Target, a ferredoxin subunit of a non-heme iron oxygenase from Variovorax: MTVRLCQWSDVLEGIPLRVVGPRSRQLAVFRVGEEVYVTEAACTHGRAWLTEGGQQGHHVHCPLHGGVFDVRTGASVSPPCTVALRTYRARVEAGFVNLAAEPTETR
Starting binder, a nanobody: QVQLVESGGGLAKPGGSLRLSCVATGTISGIRIMGWYRQAPGKDRELVAEIIGESFTEYADSVKGRFTISRDDAKNAVYLQMSDLKSEDTAVYYCNIEIPDPSGPYGDGIDYWGQGTRVTVSS

The predicted pose of the binder on its target:
């Protein structure tokens, strides 16, 4: 199932966009050139929105403690953050940023 | 691989309390998101509470101030303390965890769900 997040034209280089995704979860959309990346907007280290902390290339900064994450993988680039961000597969289609289908659930 | 075992559901009176527990077992490299959802008869499953990362908690408006979510990383467990229960809290409660997908090239995650534990609040 594909989820439409936002218009591609609303995603500016270096200025992350916070959008509502599946399960009412807040997601962050990043643009690097013609590439799009989508992660959880909530910082994994503290109660802060990553979209308010700044973006430099593939790195997003948490505004609360200065932690840095790589938006391509969700990996923490520097201490003290050790829990990686969840990332979501996304693509630009027909001028919109869309998520790929959700991962298979296991019960 | 990963199994979730829920407990703590049951029958309560309005104003009462219940504590739900969910323990994950199996091969677990780390849990990024833990949460509780609920589904009342004839309704869609809805988020009740979740913890994203270490301490980012979110609650449904209907349970704020009454429910508290917590995690115990040593036990791979998530808990939901429910207080001041109301009849509208009657539902099957499901725990959900998200673990990084080791086979995914983009930091994808795998969601696991519990079997559900029934909570009934009746006068």

Proteins of this family pass electrons to their oxygenase partner. The site on the target is a patch of strands and loops, and it is rich in arginine: Arg23, Arg25, Arg47, Arg72, Arg86, Arg89 and Arg107. Among them lie small or greasy residues such as Ala42, Ala48, Trp49, Val83 and Leu85. Everything below, shapes and outcomes alike, is computed from modelled complexes and judged at the interface; nothing was measured. Residues are numbered sequentially along each chain, so the nanobody numbers are not those of a standard antibody scheme.

In the starting design, the binder's CDR2 covers Ala42 to Trp49, mainly through Phe56, while its CDR3 runs along Arg86, Thr87 and Arg89. Each trial below changes the working design, meaning the best one so far.

## Trial 1: D111T

The substitution D111T, in CDR3, scores far below the starting design, which stays the working design. Asp111 forms salt bridges with the target's Arg23 and Arg86, and its backbone pairs with that of Thr106. With Thr111 the model finds no placement it can trust. A likely reason is charge: threonine is neutral and cannot balance two arginines.

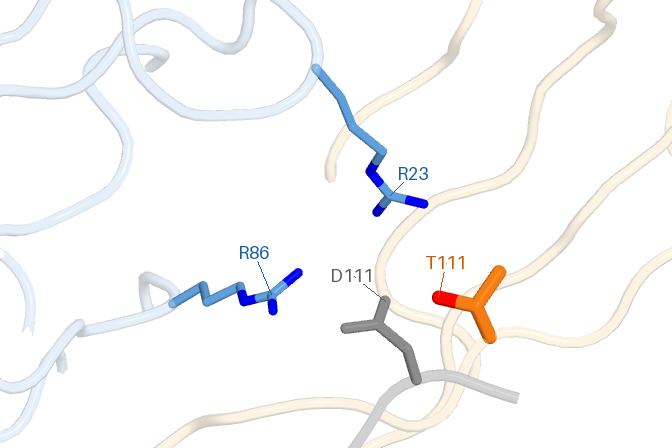
The D111T substitution, with the old side chain in gray, the new one in orange and the target's Arg23 and Arg86 in blue. Here and below, any dashes link polar atoms that lie close in one sampled model; only those that persist from model to model count as bonds in the text.

## Trial 2: I52F

I52F, in CDR2, is strongly disfavored by the calculation, and the working design is unchanged. Ile52 rests against the target's Ala42, a small residue in a loop. Phe52 has no reliable modelled position. Phenylalanine is bulkier than isoleucine, so lack of room is a plausible cause, though the contacts alone can't confirm it.

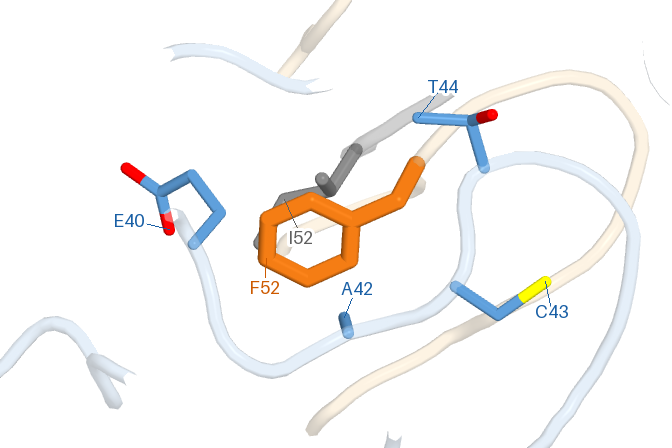
The I52F substitution, with the target's Glu40, Ala42, Cys43 and Thr44.

## Trial 3: R32S and D108E

This trial pairs R32S in CDR1 with D108E in CDR3. Predicted binding is far weaker, so neither is kept. Arg32 lies against Leu85 and Arg86 and its side chain hydrogen-bonds to the backbone of Leu85, despite sitting near the like charge of Arg86. Asp108 makes a salt bridge with Arg89. Neither new residue is placed dependably. The short serine probably can't span what arginine spans, but the trial doesn't separate the two changes.

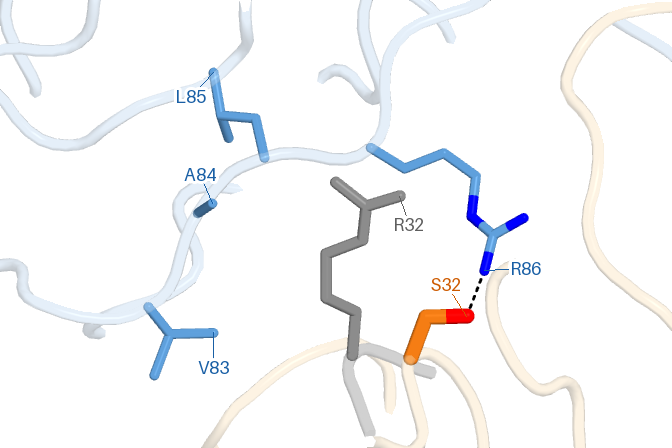
The R32S substitution, with the target's Val83, Ala84, Leu85 and Arg86.

## Trial 4: E54M, I110K and D111E

Three substitutions go in together: E54M in CDR2, and I110K and D111E in CDR3. The result scores far below the working design, which carries on. Glu54 pairs backbone to backbone with Thr44 and lies against His45; Ile110 only grazes Thr104 and Thr106; Asp111 holds Arg23 and Arg86. None of the replacements gets a dependable position. Lysine does add positive charge to an already positive site, which may hurt, but the blame can't be divided among the three.

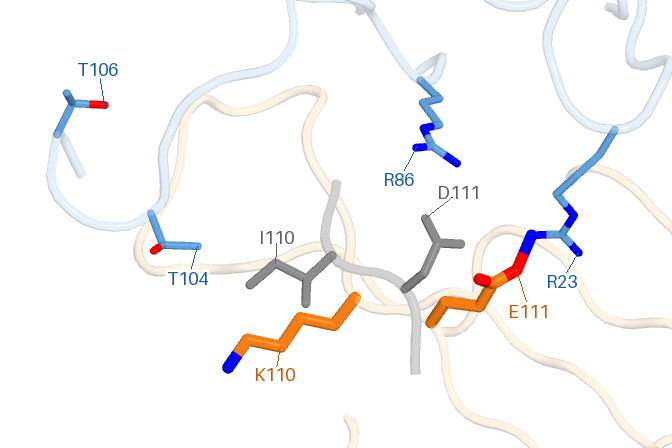
The D111E and I110K substitutions, with the target's Arg23, Arg86, Thr104 and Thr106.

## Trial 5: E58Q, Y106R and D108E

Here E58Q in CDR2 joins Y106R and D108E in CDR3. Predicted affinity rises, and all three become part of the working design. Gln58 gives up a salt bridge with Arg47 and just reaches Trp49, while nearby Thr57 picks up a hydrogen bond to Arg47. Tyr106 had only a slight touch on Thr73; Arg106 hydrogen-bonds to Thr87 through its backbone, although its charge sits close to that of Arg89. Glu108 keeps the salt bridge with Arg89 and adds a backbone hydrogen bond to Thr87. The new bonds to Thr87 may account for the gain, but no single substitution can claim it.

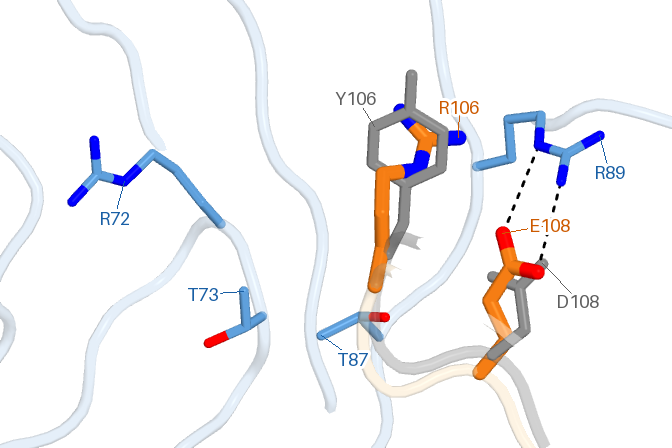
The Y106R and D108E substitutions, with the target's Arg72, Thr73, Thr87 and Arg89.

## Trial 6: E50I

E50I, in CDR2, is favored by the calculation and is carried forward. Glu50 forms a salt bridge with the target's Arg25. Ile50 loses that but lies against the same arginine, and the neighboring Leu47 now meets Ser24. Ile33 shifts from Arg25 to Arg86. Arginine has a long carbon chain that a greasy residue can cover, and isoleucine pays no cost for burying a charge; that is probably why the trade works.

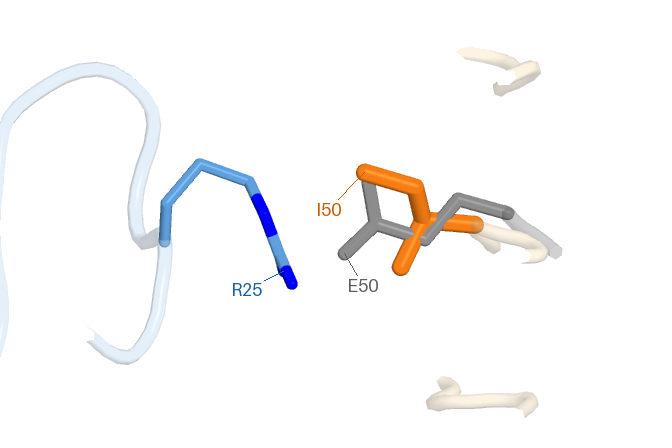
The E50I substitution, with the target's Arg25.

## Trial 7: S55I, F56L and I110K

S55I and F56L change neighbors in CDR2, and I110K comes along in CDR3. Predicted binding is much weaker, and the working design stands. Ser55 hydrogen-bonds to Arg47 through its backbone, Phe56 covers Ala42, Arg47, Ala48 and Trp49, and Ile110 only brushes Arg107. The model can't settle any of the three new side chains. Leucine lacks the flat aromatic ring that phenylalanine offers to Trp49, a possible cause among several.

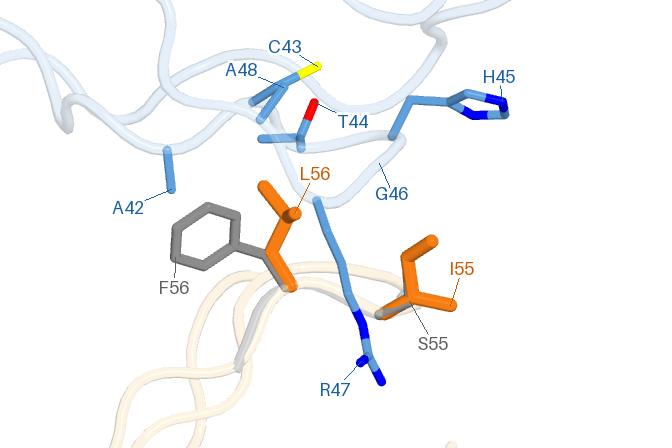
The F56L and S55I substitutions, with the variant laid onto the earlier design's pose and the target's residues 42 to 48 drawn.

## Trial 8: D111S

With D111S alone, predicted affinity falls sharply, and the substitution is dropped. Asp111 still bridges to Arg23 and Arg86, even though the target's Glu102, a like charge, is close by. Ser111 has no placement worth trusting. As with threonine, the probable problem is a neutral side chain where two arginines need a negative one.

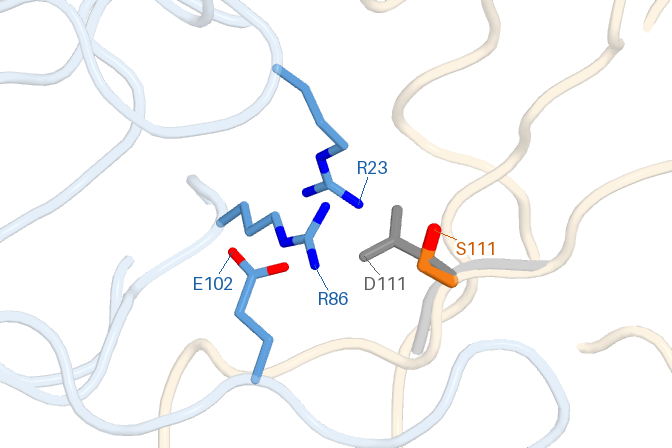
The D111S substitution, with the variant laid onto the earlier design's pose and the target's Arg23, Arg86 and Glu102 drawn.

## Trial 9: P102Y and G107W

P102Y and G107W put two large aromatic residues into CDR3. The pair scores far below the working design and is not kept. Pro102 has no lasting contact with the target, whereas Gly107 pairs backbone to backbone with Thr73 and Thr87. Neither new residue is modelled dependably. Tryptophan's bulk may disturb that close backbone pairing, though P102Y could contribute too.

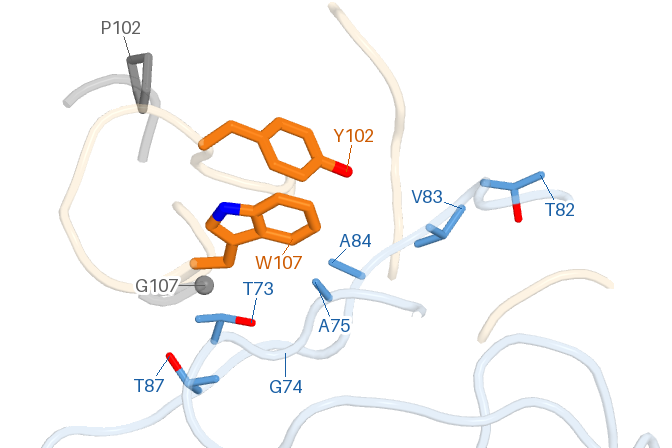
The G107W and P102Y substitutions, with the target's Thr73, Gly74, Ala75, Thr82, Val83, Ala84 and Thr87.

## Trial 10: I99A

I99A, in CDR3, gives stronger predicted binding and joins the working design. Neither Ile99 nor Ala99 has a lasting contact with the target. The one listed change is that Arg32 comes near the like charge of Arg86, which should not help. The contacts therefore leave this gain unexplained.

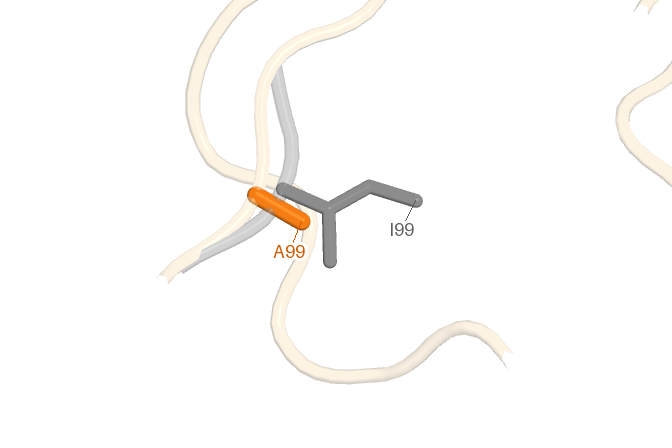
The I99A substitution, where no target residue is close enough to be drawn.

## Trial 11: E54V

E54V, in CDR2, is disfavored by the calculation, plainly though not drastically, and the working design stays as it was. Val54 keeps the backbone pairing with Thr44 that Glu54 had. Arg32 moves away from Arg86's charge and onto Ala84, which looks harmless. What is lost is a negative charge beside a positive site, a tentative explanation at best.

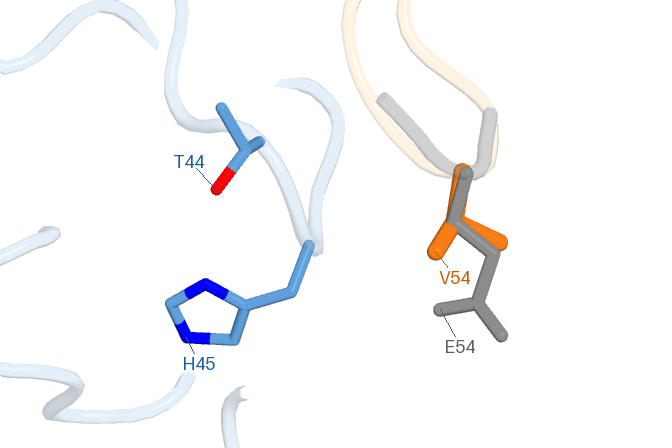
The E54V substitution, with the target's Thr44 and His45.

## Trial 12: F56M and D111E

F56M in CDR2 is combined with D111E in CDR3, and the predicted affinity falls a long way. The working design is kept. Yet Met56 covers the same Ala42, Arg47, Ala48 and Trp49 as Phe56 did, and Glu111 keeps the salt bridges with Arg23 and Arg86. The losses are at the edges: Leu47 leaves Ser24 and Trp113 leaves Arg23. Those look too modest to explain so large a drop, and the two substitutions can't be told apart.

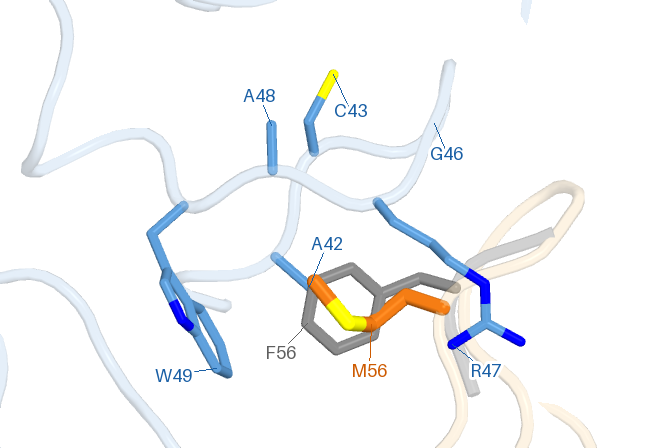
The F56M substitution, with the target's Ala42, Cys43, Gly46, Arg47, Ala48 and Trp49.

## Trial 13: G104S and P105A

G104S and P105A are neighbors in CDR3. Together they score above the working design and are carried forward. Residue 104 has no lasting contact before or after, and residue 105 goes from grazing Arg89 to grazing Thr73. Nearby, Arg106 now lies against Arg89, while Gly107 loses its pairing with Thr73. The contacts don't say clearly why this helps, or which change matters.

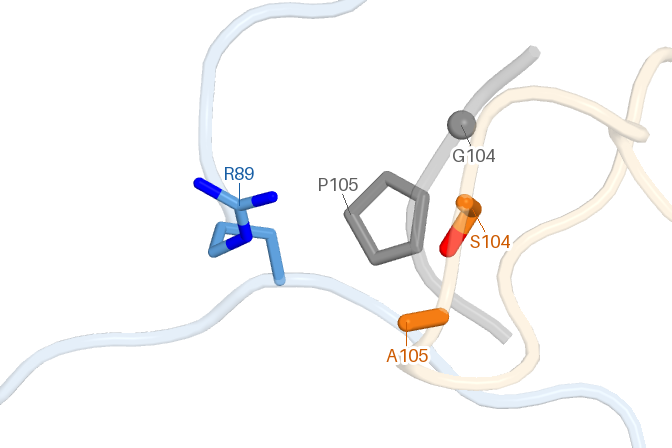
The P105A and G104S substitutions, with the target's Arg89.

## Trial 14: D111T

D111T is tried again, now on the altered working design, and again predicted binding is far weaker. Nothing is carried forward. Asp111 holds Arg23 and Arg86 by salt bridges, and Thr111 finds no dependable position. The loss of negative charge remains the simplest reading.

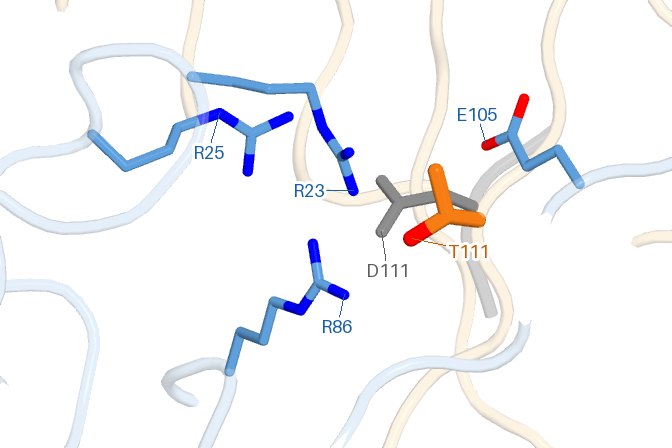
The D111T substitution, with the variant laid onto the earlier design's pose and the target's Arg23, Arg25, Arg86 and Glu105 drawn.

## Trial 15: T57I

T57I, in CDR2, scores about level with the working design, which is retained. Thr57 hydrogen-bonds to Arg47; Ile57 has no lasting contact. Tyr37 also loses its hydrogen bond to the backbone of Arg23, while Glu54 settles against His45. Isoleucine's side chain cannot hydrogen-bond, but that loss seems to cost little here.

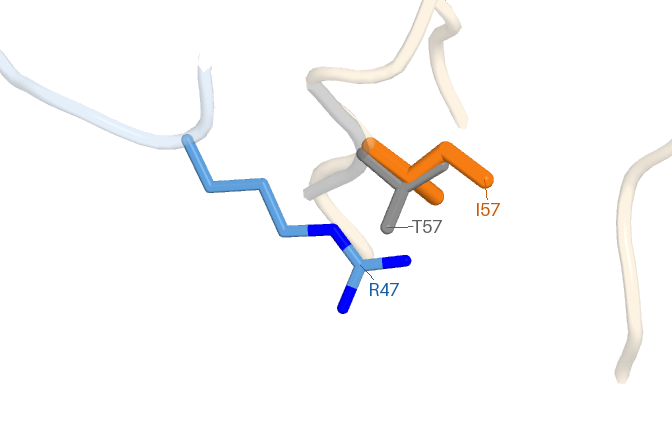
The T57I substitution, with the target's Arg47.

## Trial 16: R106Y, G107L and E108D

Three adjacent CDR3 residues change at once: R106Y, G107L and E108D. The calculation strongly disfavors the set, and the working design holds. Arg106, Gly107 and Glu108 all hydrogen-bond to Thr87 through their backbones, and every one of those bonds disappears. Leu107 lies on Thr73 instead, and Asp108 keeps only its contact and salt bridge with Arg89. Losing the hold on Thr87 is the likeliest cause, with no way to assign it to one residue.

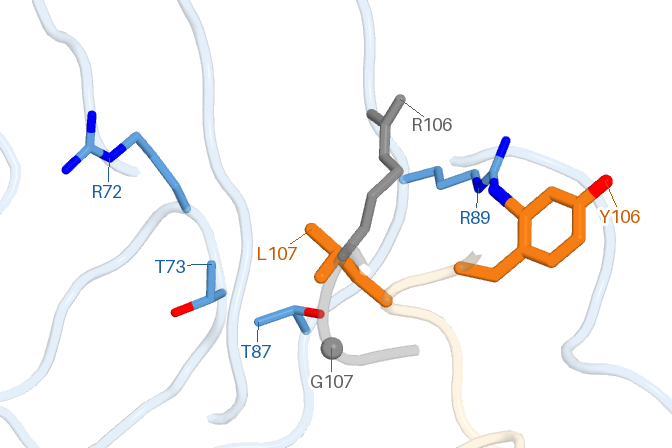
The R106Y and G107L substitutions, with the old binder laid onto the new pose and the target's Arg72, Thr73, Thr87 and Arg89 drawn.

## Trial 17: I50E and G107L

I50E restores the starting residue in CDR2, and G107L comes with it in CDR3. Predicted affinity drops steeply, so neither stays. Glu50 regains its salt bridge with Arg25. Leu107, however, trades the backbone bonds to Thr87 for a contact with Ala75, and Leu47 and Arg106 lose their contacts with Ser24 and Arg89. The missing Thr87 bonds probably matter, though I50E may add to the fall.

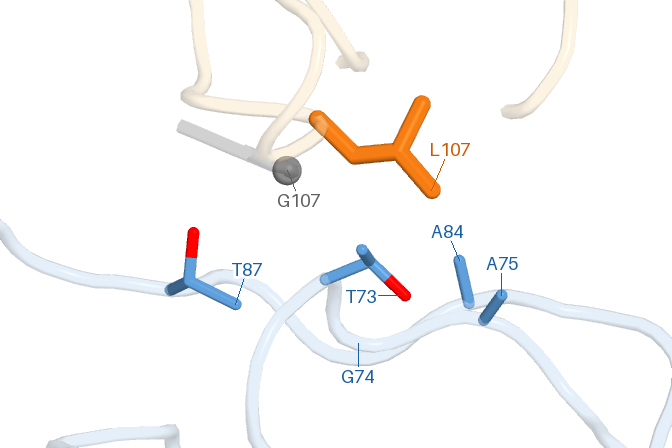
The G107L substitution, with the target's Thr73, Gly74, Ala75, Ala84 and Thr87.

## Trial 18: E98D and R106Y

E98D and R106Y both fall in CDR3, and together they score far below the working design, which remains. Asp98 keeps both the contact and the salt bridge that Glu98 has with Arg86. Tyr106 loses the backbone bond to Thr87 and only skims Arg72, Thr73 and Thr87. Ile50 also comes off Arg25. The change at 106 looks the more disruptive, but that is an inference from contacts, not a separate test.

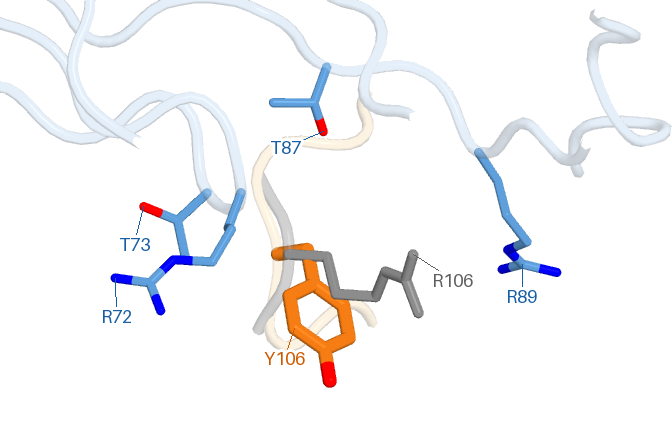
The R106Y substitution, with the target's Arg72, Thr73, Thr87 and Arg89.

## Trial 19: I50T and E98Y

I50T in CDR2 and E98Y in CDR3 bring much weaker predicted binding, and the working design is unchanged. Ile50 rests against Arg25, and Glu98 forms a salt bridge with Arg86. Neither Thr50 nor Tyr98 is placed reliably. Tyrosine has no negative charge to offer Arg86, a reasonable suspect, but the two changes aren't separated.

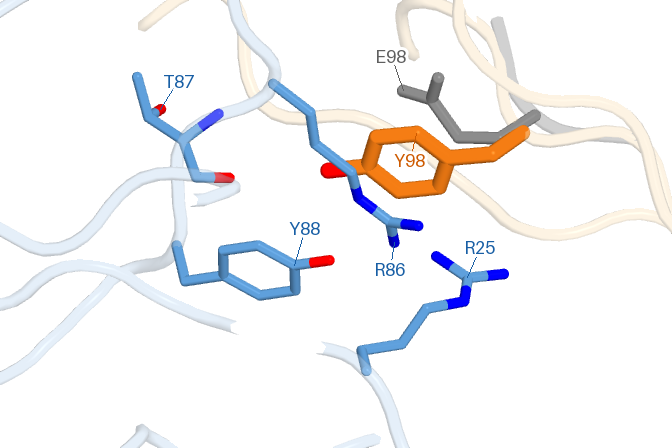
The E98Y substitution, with the variant laid onto the earlier design's pose and the target's Arg25, Arg86, Thr87 and Tyr88 drawn.

## The final design

The best design is the one reached in trial 13. It carries E50I, E58Q, I99A, G104S, P105A, Y106R and D108E, and it scores far above the start.

Final binder: QVQLVESGGGLAKPGGSLRLSCVATGTISGIRIMGWYRQAPGKDRELVAIIIGESFTQYADSVKGRFTISRDDAKNAVYLQMSDLKSEDTAVYYCNIEAPDPSSARGEGIDYWGQGTRVTVSS

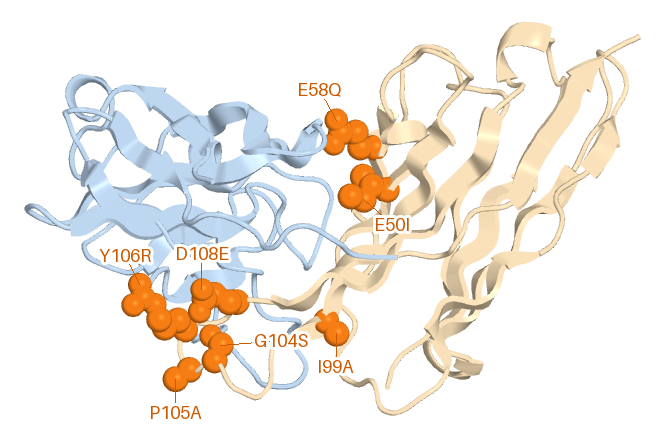
The whole final complex, with the target in pale blue, the binder in pale orange and the side chains that differ from the start as orange spheres.

## What this target wants from a binder

The predictions favor negative charge where the target's arginines cluster. Asp111, between Arg23 and Arg86, is the clearest case: neutral threonine and serine both fail there on their own, and glutamate fares badly only in company. Glu98 on Arg86 and an acid at 108 on Arg89 fit the same pattern, with less certainty. Charge isn't needed everywhere, since isoleucine at 50 is favored over glutamate against Arg25.

CDR2 wants a snug, greasy fit. Ile52 against Ala42 is best left alone, because the larger phenylalanine is strongly disfavored. Phe56 over Ala42 to Trp49 also looks worth keeping, though its replacements were tried only in combinations. Glu54 is preferred to valine, while position 57 tolerates isoleucine.

In CDR3, the backbone bonds to Thr87 seem to carry much of the grip. That argues for a small Gly107, as every set with leucine or tryptophan there does badly, and for keeping Arg106. Avoid lysine at 110, with the same caution about combinations. Finally, I99A, and G104S with P105A, show that residues with little or no direct contact can still shift the prediction, for reasons the contacts don't reveal.